The target is NAD(P)H dehydrogenase from Eubacteriaceae.

Target sequence: MMKNLLFVNACVRGSESRTKKLCDEFIKWLNNKEEYQIDECNLECEKITPMKSESLIRRNQLLEVEKYTDEMFIYAKKFAEADSIVVGAPYWDLSFPALIKVYFEAVSVCGITFQYGADGIPMGMCHAEKLYYVTSCGGFIGNFNFGYDYIKGLSMLYGIKNTEMIAAEGLDIIGMDVDAQMSKALERTKKL

Starting minibinder sequence: GLIFDKTLNSKEFGDFIEDAAYDPNYIVTPETLGEDDDYYYWRFIFKDVKTGEITQELILVIKQ

A model of the two together, with the target as the first chain:
Amino acid sequence: MMKNLLFVNACVRGSESRTKKLCDEFIKWLNNKEEYQIDECNLECEKITPMKSESLIRRNQLLEVEKYTDEMFIYAKKFAEADSIVVGAPYWDLSFPALIKVYFEAVSVCGITFQYGADGIPMGMCHAEKLYYVTSCGGFIGNFNFGYDYIKGLSMLYGIKNTEMIAAEGLDIIGMDVDAQMSKALERTKKL
Amino acid sequence: GLIFDKTLNSKEFGDFIEDAAYDPNYIVTPETLGEDDDYYYWRFIFKDVKTGEITQELILVIKQ
Repeated sequence: MMKNLLFVNACVRGSESRTKKLCDEFIKWLNNKEEYQIDECNLECEKITPMKSESLIRRNQLLEVEKYTDEMFIYAKKFAEADSIVVGAPYWDLSFPALIKVYFEAVSVCGITFQYGADGIPMGMCHAEKLYYVTSCGGFIGNFNFGYDYIKGLSMLYGIKNTEMIAAEGLDIIGMDVDAQMSKALERTKKL
Repeated sequence: GLIFDKTLNSKEFGDFIEDAAYDPNYIVTPETLGEDDDYYYWRFIFKDVKTGEITQELILVIKQ
């Protein structure tokens, strides 16, 4: 049975996003190692909105009667069923673009991506064994990567045991070899 | 002429900057000194995190 790879694409730049190039190269490498059906979710093109009071009430009503077939839950179900996940997002403001947060509000659904045990401790429901967070930065990220920290925390909530980051840095520094920086980021991950 | 501490290609420069950016012992301040047709010129100032004193200044020449 062919495995499914979910590509969560938050590379919102129109033409050639450097994060998108990094994602494409990495997904190509993953697909050479093991054949995947690639399912791309381009967040710029999706109709997702921040959770507000009306949509929260609607979601709570659906969850109370366990109507997981509602189209509100499509993103959560796709995420939970994926065998591998790649999240592509540029490094913005110590984090990621806002669309990533909006997307994960739609994905974080009790009964689909996680659940609570009898002791009140959350237990993950996602099938994926690995999540890859792919990012790029004009400078160097240093000690503050709250975007990756958020993704790691969610991976634990979802029961995804292996989370890794691929980061190409220094891409806007005068005198830097951009292609070498991109290759270095991929090489570090390919050693897995 | 000018005295330069190191001449690096772009790949070596990438390795240098990364090492400097993640060295926990120093705060490293980069400053471009300009460029010509062949080279980029950089200055890097190393400040000891513990004492706050500047301990090193490097002038680097980067091949275009």

All structures and effects on binding described here are computational predictions, not measurements.

## Step 1: F13→Y

The F13→Y variant is predicted to bind worse than the starting design, which remains the parent. In helix 1 of the binder, F13 rests against target loop residues I173 and G175. Tyrosine adds only a hydroxyl, yet the variant cannot be placed reliably on the target. The site may lack the room or the hydrogen-bond partner that a polar ring tip needs.

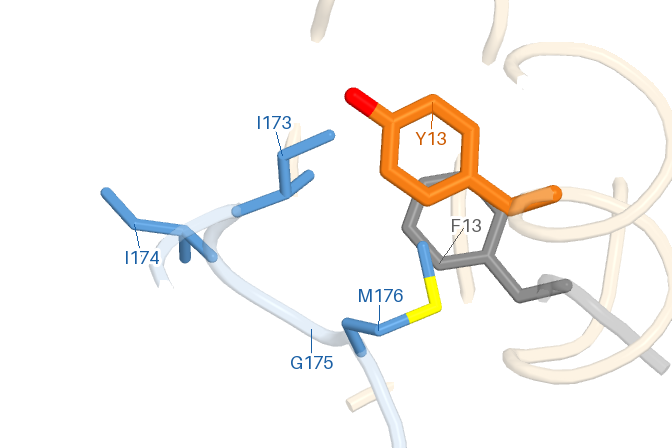
F13→Y beside target I173, I174, G175 and M176, with the old side chain in gray, the new one in orange and target residues in blue. These views use one predicted model apiece and draw its polar contacts as dashes; some don't hold up in repeat predictions, and the text doesn't count them.

## Step 2: K11→Y

K11→Y gives a poorer predicted binder. The parent's K11, also in helix 1, only grazes target D177, and the variant's position on the target is uncertain. So marginal a contact does not explain the loss, although a rigid ring may be harder to accommodate here than a flexible chain.

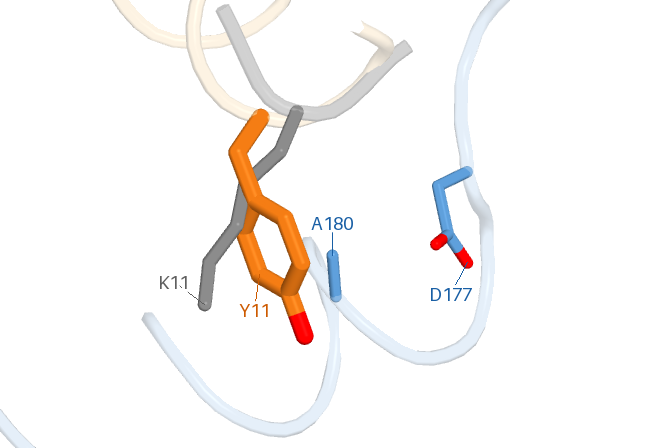
K11→Y with target D177 and A180.

## Step 3: S10→T

With S10→T, the design is predicted to bind worse. S10 in helix 1 hydrogen-bonds to the backbone of target G175 and lies against D177. Threonine keeps the hydroxyl, but no dependable arrangement of the complex emerges. Its extra methyl group may crowd the target loop or suit the helix less well.

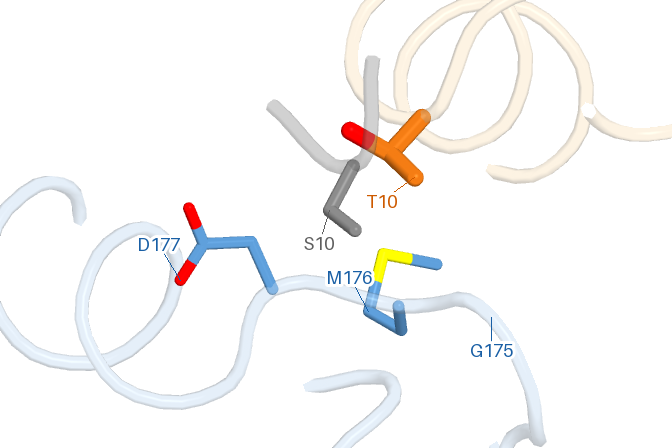
S10→T next to target G175, M176 and D177.

## Step 4: E18→R

The charge reversal E18→R is predicted to bind worse than the parent. From helix 1, E18 forms salt bridges with K184 and R188 on a target helix and also contacts target F140. The variant has no trustworthy placement, but a likely cause is that arginine brings a positive charge to an already positive patch, replacing attraction with repulsion.

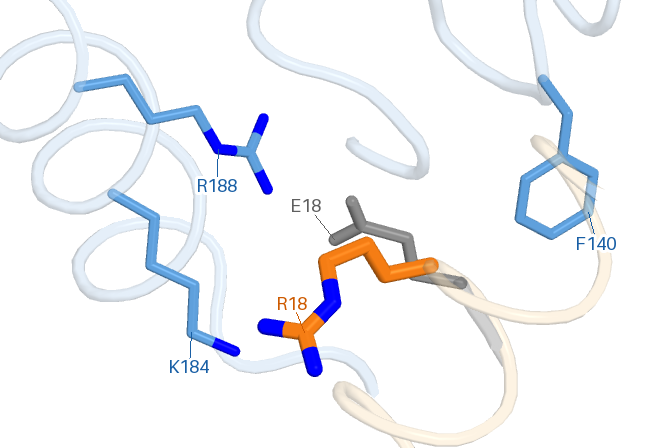
E18→R with target F140, K184 and R188.

## Step 5: G14→L

The G14→L variant is a poorer predicted binder. G14 in helix 1 sits just within reach of target F140, M176, Q181 and K184. With leucine, the model does not settle on a binding mode. Glycine's lack of a side chain probably lets the helix approach closely, so its faint contacts need not mean there is space to fill.

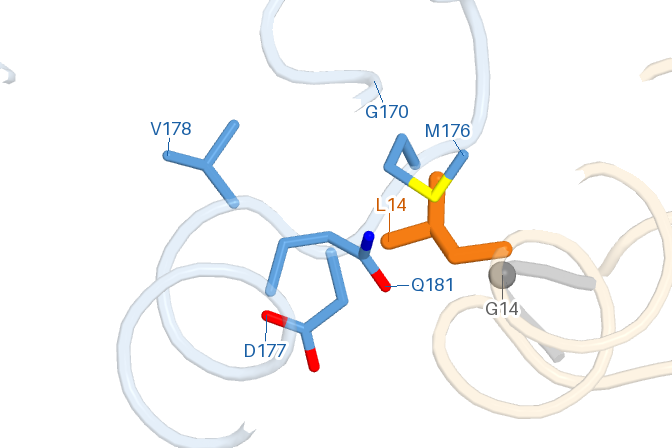
G14→L, with the variant overlaid on the parent's pose, near target G170, M176, D177, V178 and Q181.

## Step 6: I17→N + I62→L

Together, I17→N + I62→L yield a design that is predicted to bind worse. In the parent, I17 in helix 1 lies against target F140, while I62 in strand 4 only brushes target G175. The variant's contacts cannot be assigned with confidence. Putting a polar amide against an aromatic ring is the more plausible cause, but the two mutations are not separated.

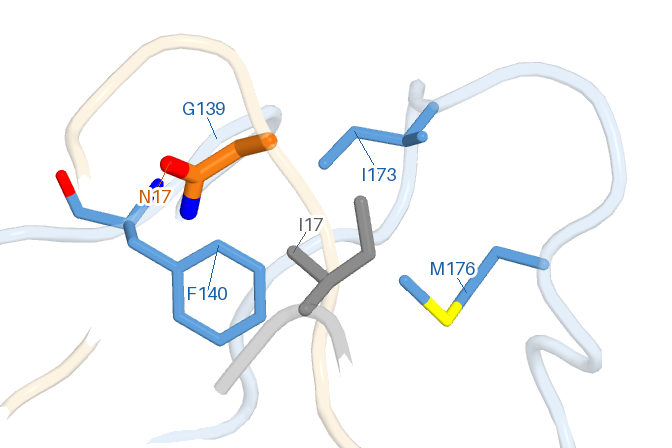
I17→N, with the variant overlaid on the parent's pose, near target G139, F140, I173 and M176.

## Step 7: I27→V

I27→V leaves predicted binding about the same, and the parent is kept. Neither isoleucine nor valine at this strand 2 position makes a persistent contact with the target, which is consistent with a small, conservative change having little effect.

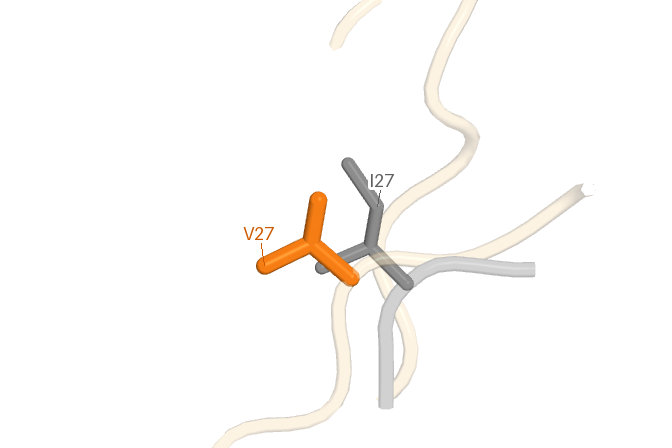
I27→V, with no target residue close enough to be drawn.

## Step 8: W42→S

The design carrying W42→S is predicted to bind worse. W42 in strand 3 lies against target I173 and I174 and hydrogen-bonds to the I174 backbone. Tryptophan suits this loop because it combines a broad nonpolar face with a ring NH donor. Serine is probably too short to serve either role, and the variant is not reliably positioned.

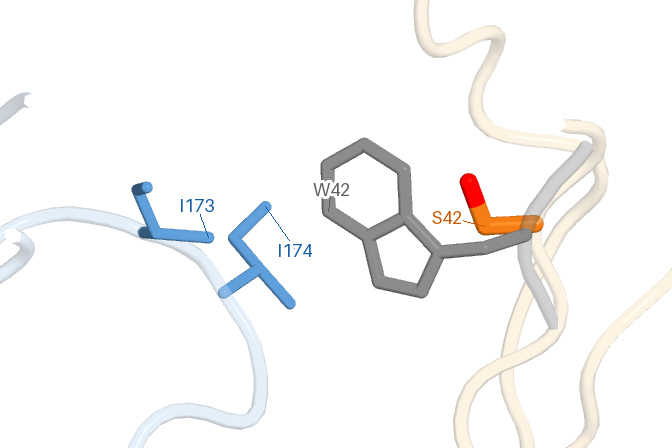
W42→S, with the variant overlaid on the parent's pose, beside target I173 and I174.

## Step 9: A21→M + I62→N

The A21→M + I62→N variant is predicted to bind better and becomes the parent. In helix 1, M21 contacts target F140 as alanine does, and its longer, flexible side chain may cover the ring more fully. In strand 4, N62 gives up the faint contact of I62 with target G175.

Elsewhere, binder V61 comes to rest against target G175, and binder F13 loses its contact with target I173, suggesting a small shift in how the binder sits. Neither mutation is tested alone, so the gain belongs to the pair.

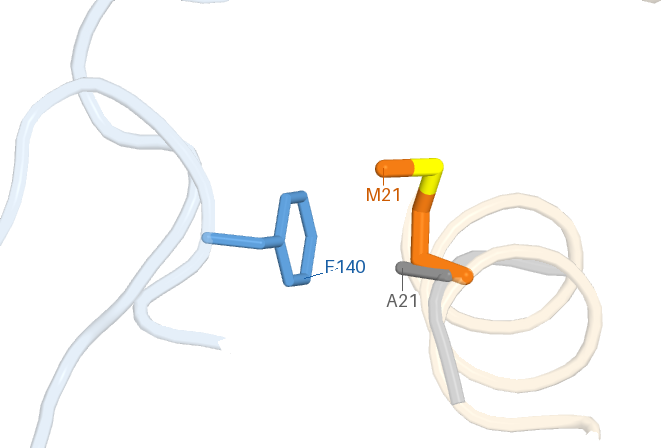
A21→M beside target F140.

## Step 10: S10→R + G14→S

Combining S10→R + G14→S produces a poorer predicted binder than the new parent. R10 loses the serine's hydrogen bond to the target G175 backbone and only skims G175, M176 and D177. S14, by contrast, lies against target M176 and hydrogen-bonds to Q181 and K184.

Binder K11 also loses a contact with target A180, as does binder V61 with target G175. The new hydrogen bonds appear not to offset these losses. Either of the larger side chains could be displacing the helix.

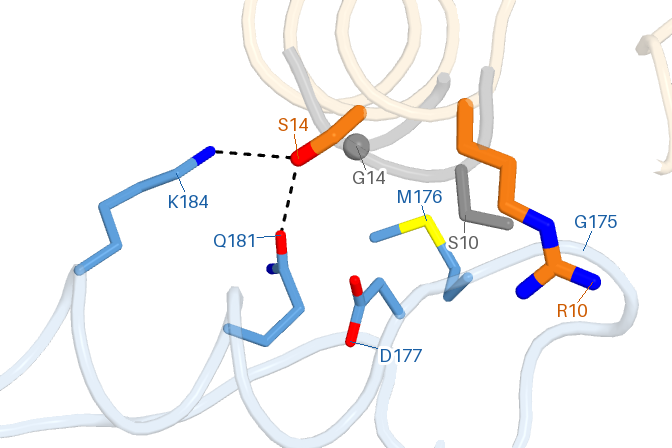
S10→R + G14→S with target G175, M176, D177, Q181 and K184.

## Step 11: W42→I

With W42→I, the design is predicted to bind far worse. The parent's tryptophan engages target I173 and I174, whereas the variant has no well-defined position. Isoleucine is hydrophobic, but it lacks both the flat ring and a donor for the I174 backbone. Together with the serine in step 8, this suggests that neither a small polar group nor hydrophobicity alone can replace the indole.

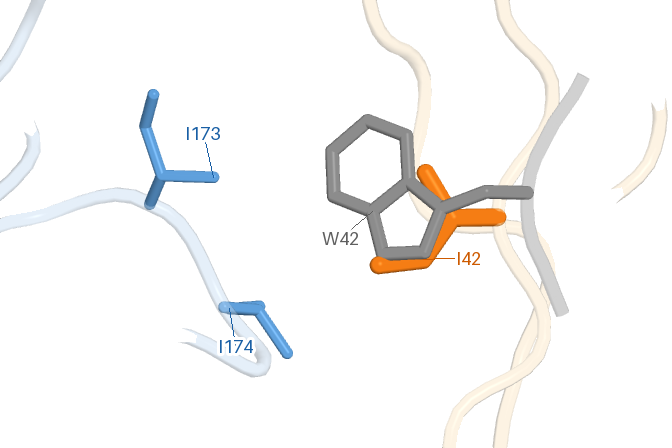
W42→I next to target I173 and I174.

## Step 12: T32→Y

T32→Y makes a better predicted binder and is carried forward. T32 in strand 2 has no lasting contact with the target, whereas Y32 reaches target I174, which binder Y40 and W42 also contact. The larger side chain probably extends the nonpolar surface around this isoleucine, bringing another strand into the interface.

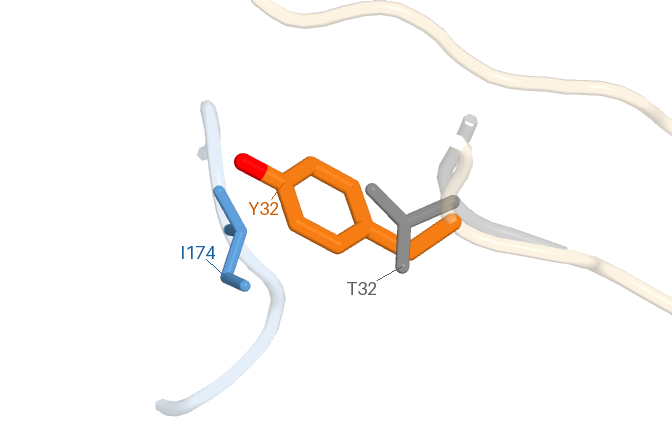
T32→Y beside target I174.

## Step 13: I17→Y

The I17→Y variant is predicted to bind better and replaces the parent. At this stage, I17 contacts target F140 and I173. Y17 keeps both and also reaches M176. The aromatic ring appears to span more of the hydrophobic surface formed by these target loops, a reading compatible with the loss seen for the pair containing the smaller, polar N17 in step 6.

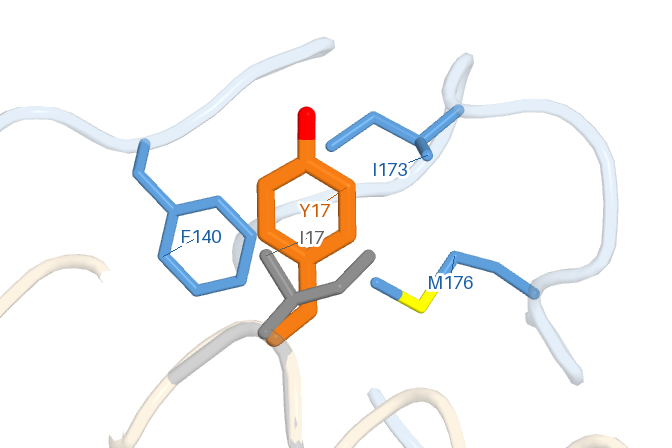
I17→Y with target F140, I173 and M176.

## Step 14: S10→N + E18→I

The double mutant S10→N + E18→I is a far poorer predicted binder. In this parent, S10 simply rests against target D177. N10 retains that contact and also meets G175, hydrogen-bonding to its backbone. I18, however, loses the salt bridges to target K184 and R188 and the contact with F140, leaving only glancing contacts with E169 and Q181.

Loss of the charge pairing is the likeliest cause and agrees with step 4, although a contribution from N10 cannot be excluded.

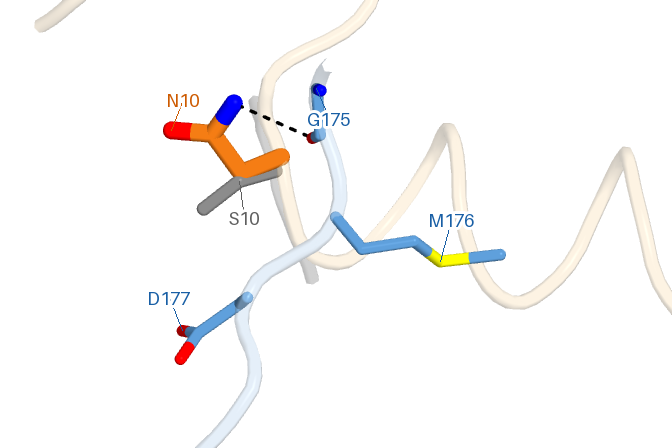
S10→N near target G175, M176 and D177.

## Step 15: K11→E

The K11→E variant is predicted to bind about as well as the parent, and K11 is retained. Both side chains lie against target A180, presumably through their aliphatic portions. The sign of the charge seems to matter little here, so the loss with tyrosine in step 2, on an earlier parent, may reflect bulk or shape.

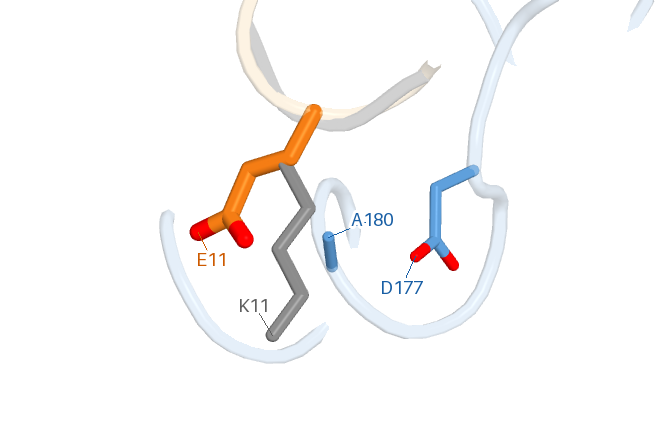
K11→E with target D177 and A180.

## Step 16: F13→Y

Made again in the current parent, F13→Y is predicted to bind far worse. F13 lies against target G175, whereas Y13 contacts M176 instead. Glycine leaves its backbone open to close approach by a flat ring, and the added hydroxyl may force the ring away from it. The direction matches step 1, so the preference for phenylalanine holds in both backgrounds.

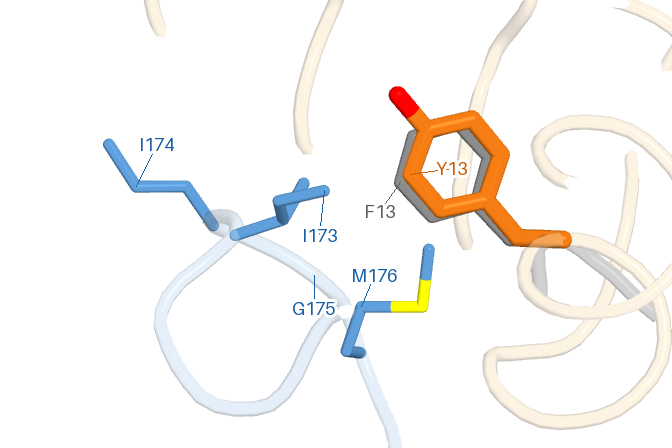
F13→Y beside target I173, I174, G175 and M176.

## Step 17: Y32→L

After Y32→L, predicted binding is essentially unchanged, and the parent keeps Y32. Leucine contacts target I174 just as tyrosine does. The advantage over threonine in step 12 therefore seems to come from nonpolar reach, with no particular need for a ring or a hydroxyl.

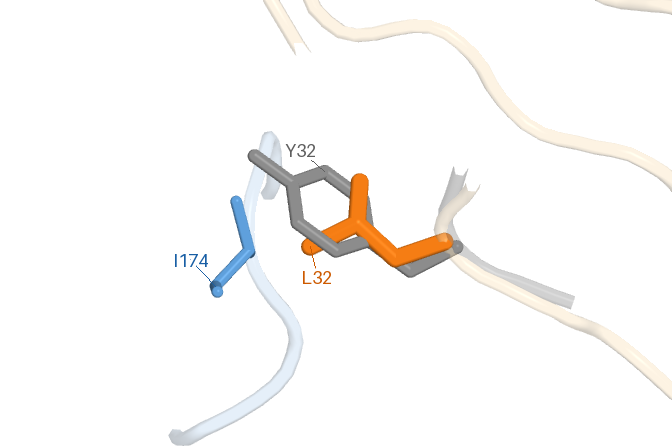
Y32→L next to target I174.

## Final design and target preferences

The best design is the one from step 13. It carries I17→Y + A21→M + T32→Y + I62→N and is predicted to bind far better than the starting design, with a confidently modelled interface.

Final sequence: GLIFDKTLNSKEFGDFYEDAMYDPNYIVTPEYLGEDDDYYYWRFIFKDVKTGEITQELILVNKQ

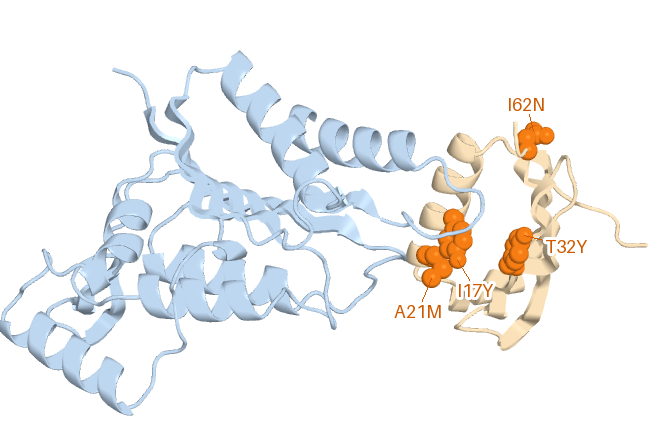
The whole final complex, with the target in pale blue, the binder in pale orange and the side chains that differ from the start as orange spheres.

The predictions favor a binder that covers target F140 and the loop from I173 to M176 with large, mostly nonpolar side chains. On helix 1, this means phenylalanine at position 13 against target G175 and tyrosine at 17 across F140, I173 and M176. Methionine at 21 also meets F140, though its benefit is seen only together with N62. On the strands, the predictions favor tryptophan at 42, which offers both a broad surface and a hydrogen bond to the target backbone, and a side chain at 32 that reaches target I174, whether tyrosine or leucine.

Binder Y22 hydrogen-bonds to target E169 and the G142 backbone, while binder Y40 and V61 lie against target G175, but alternatives at these positions are untested. Opposite target K184 and R188, the predictions favor negative charge, supplied by E18 and supported by the unvaried D15, which pairs with K184.

Small residues appear preferable at binder positions 10 and 14, where every variant departing from serine or glycine fares worse, even those that add hydrogen bonds. Position 11 accepts lysine or glutamate, and position 27 isoleucine or valine. The changes that the predictions most clearly disfavor are tyrosine at 11 or 13, bulk at 14, loss of the acid at 18 and a smaller side chain in place of W42.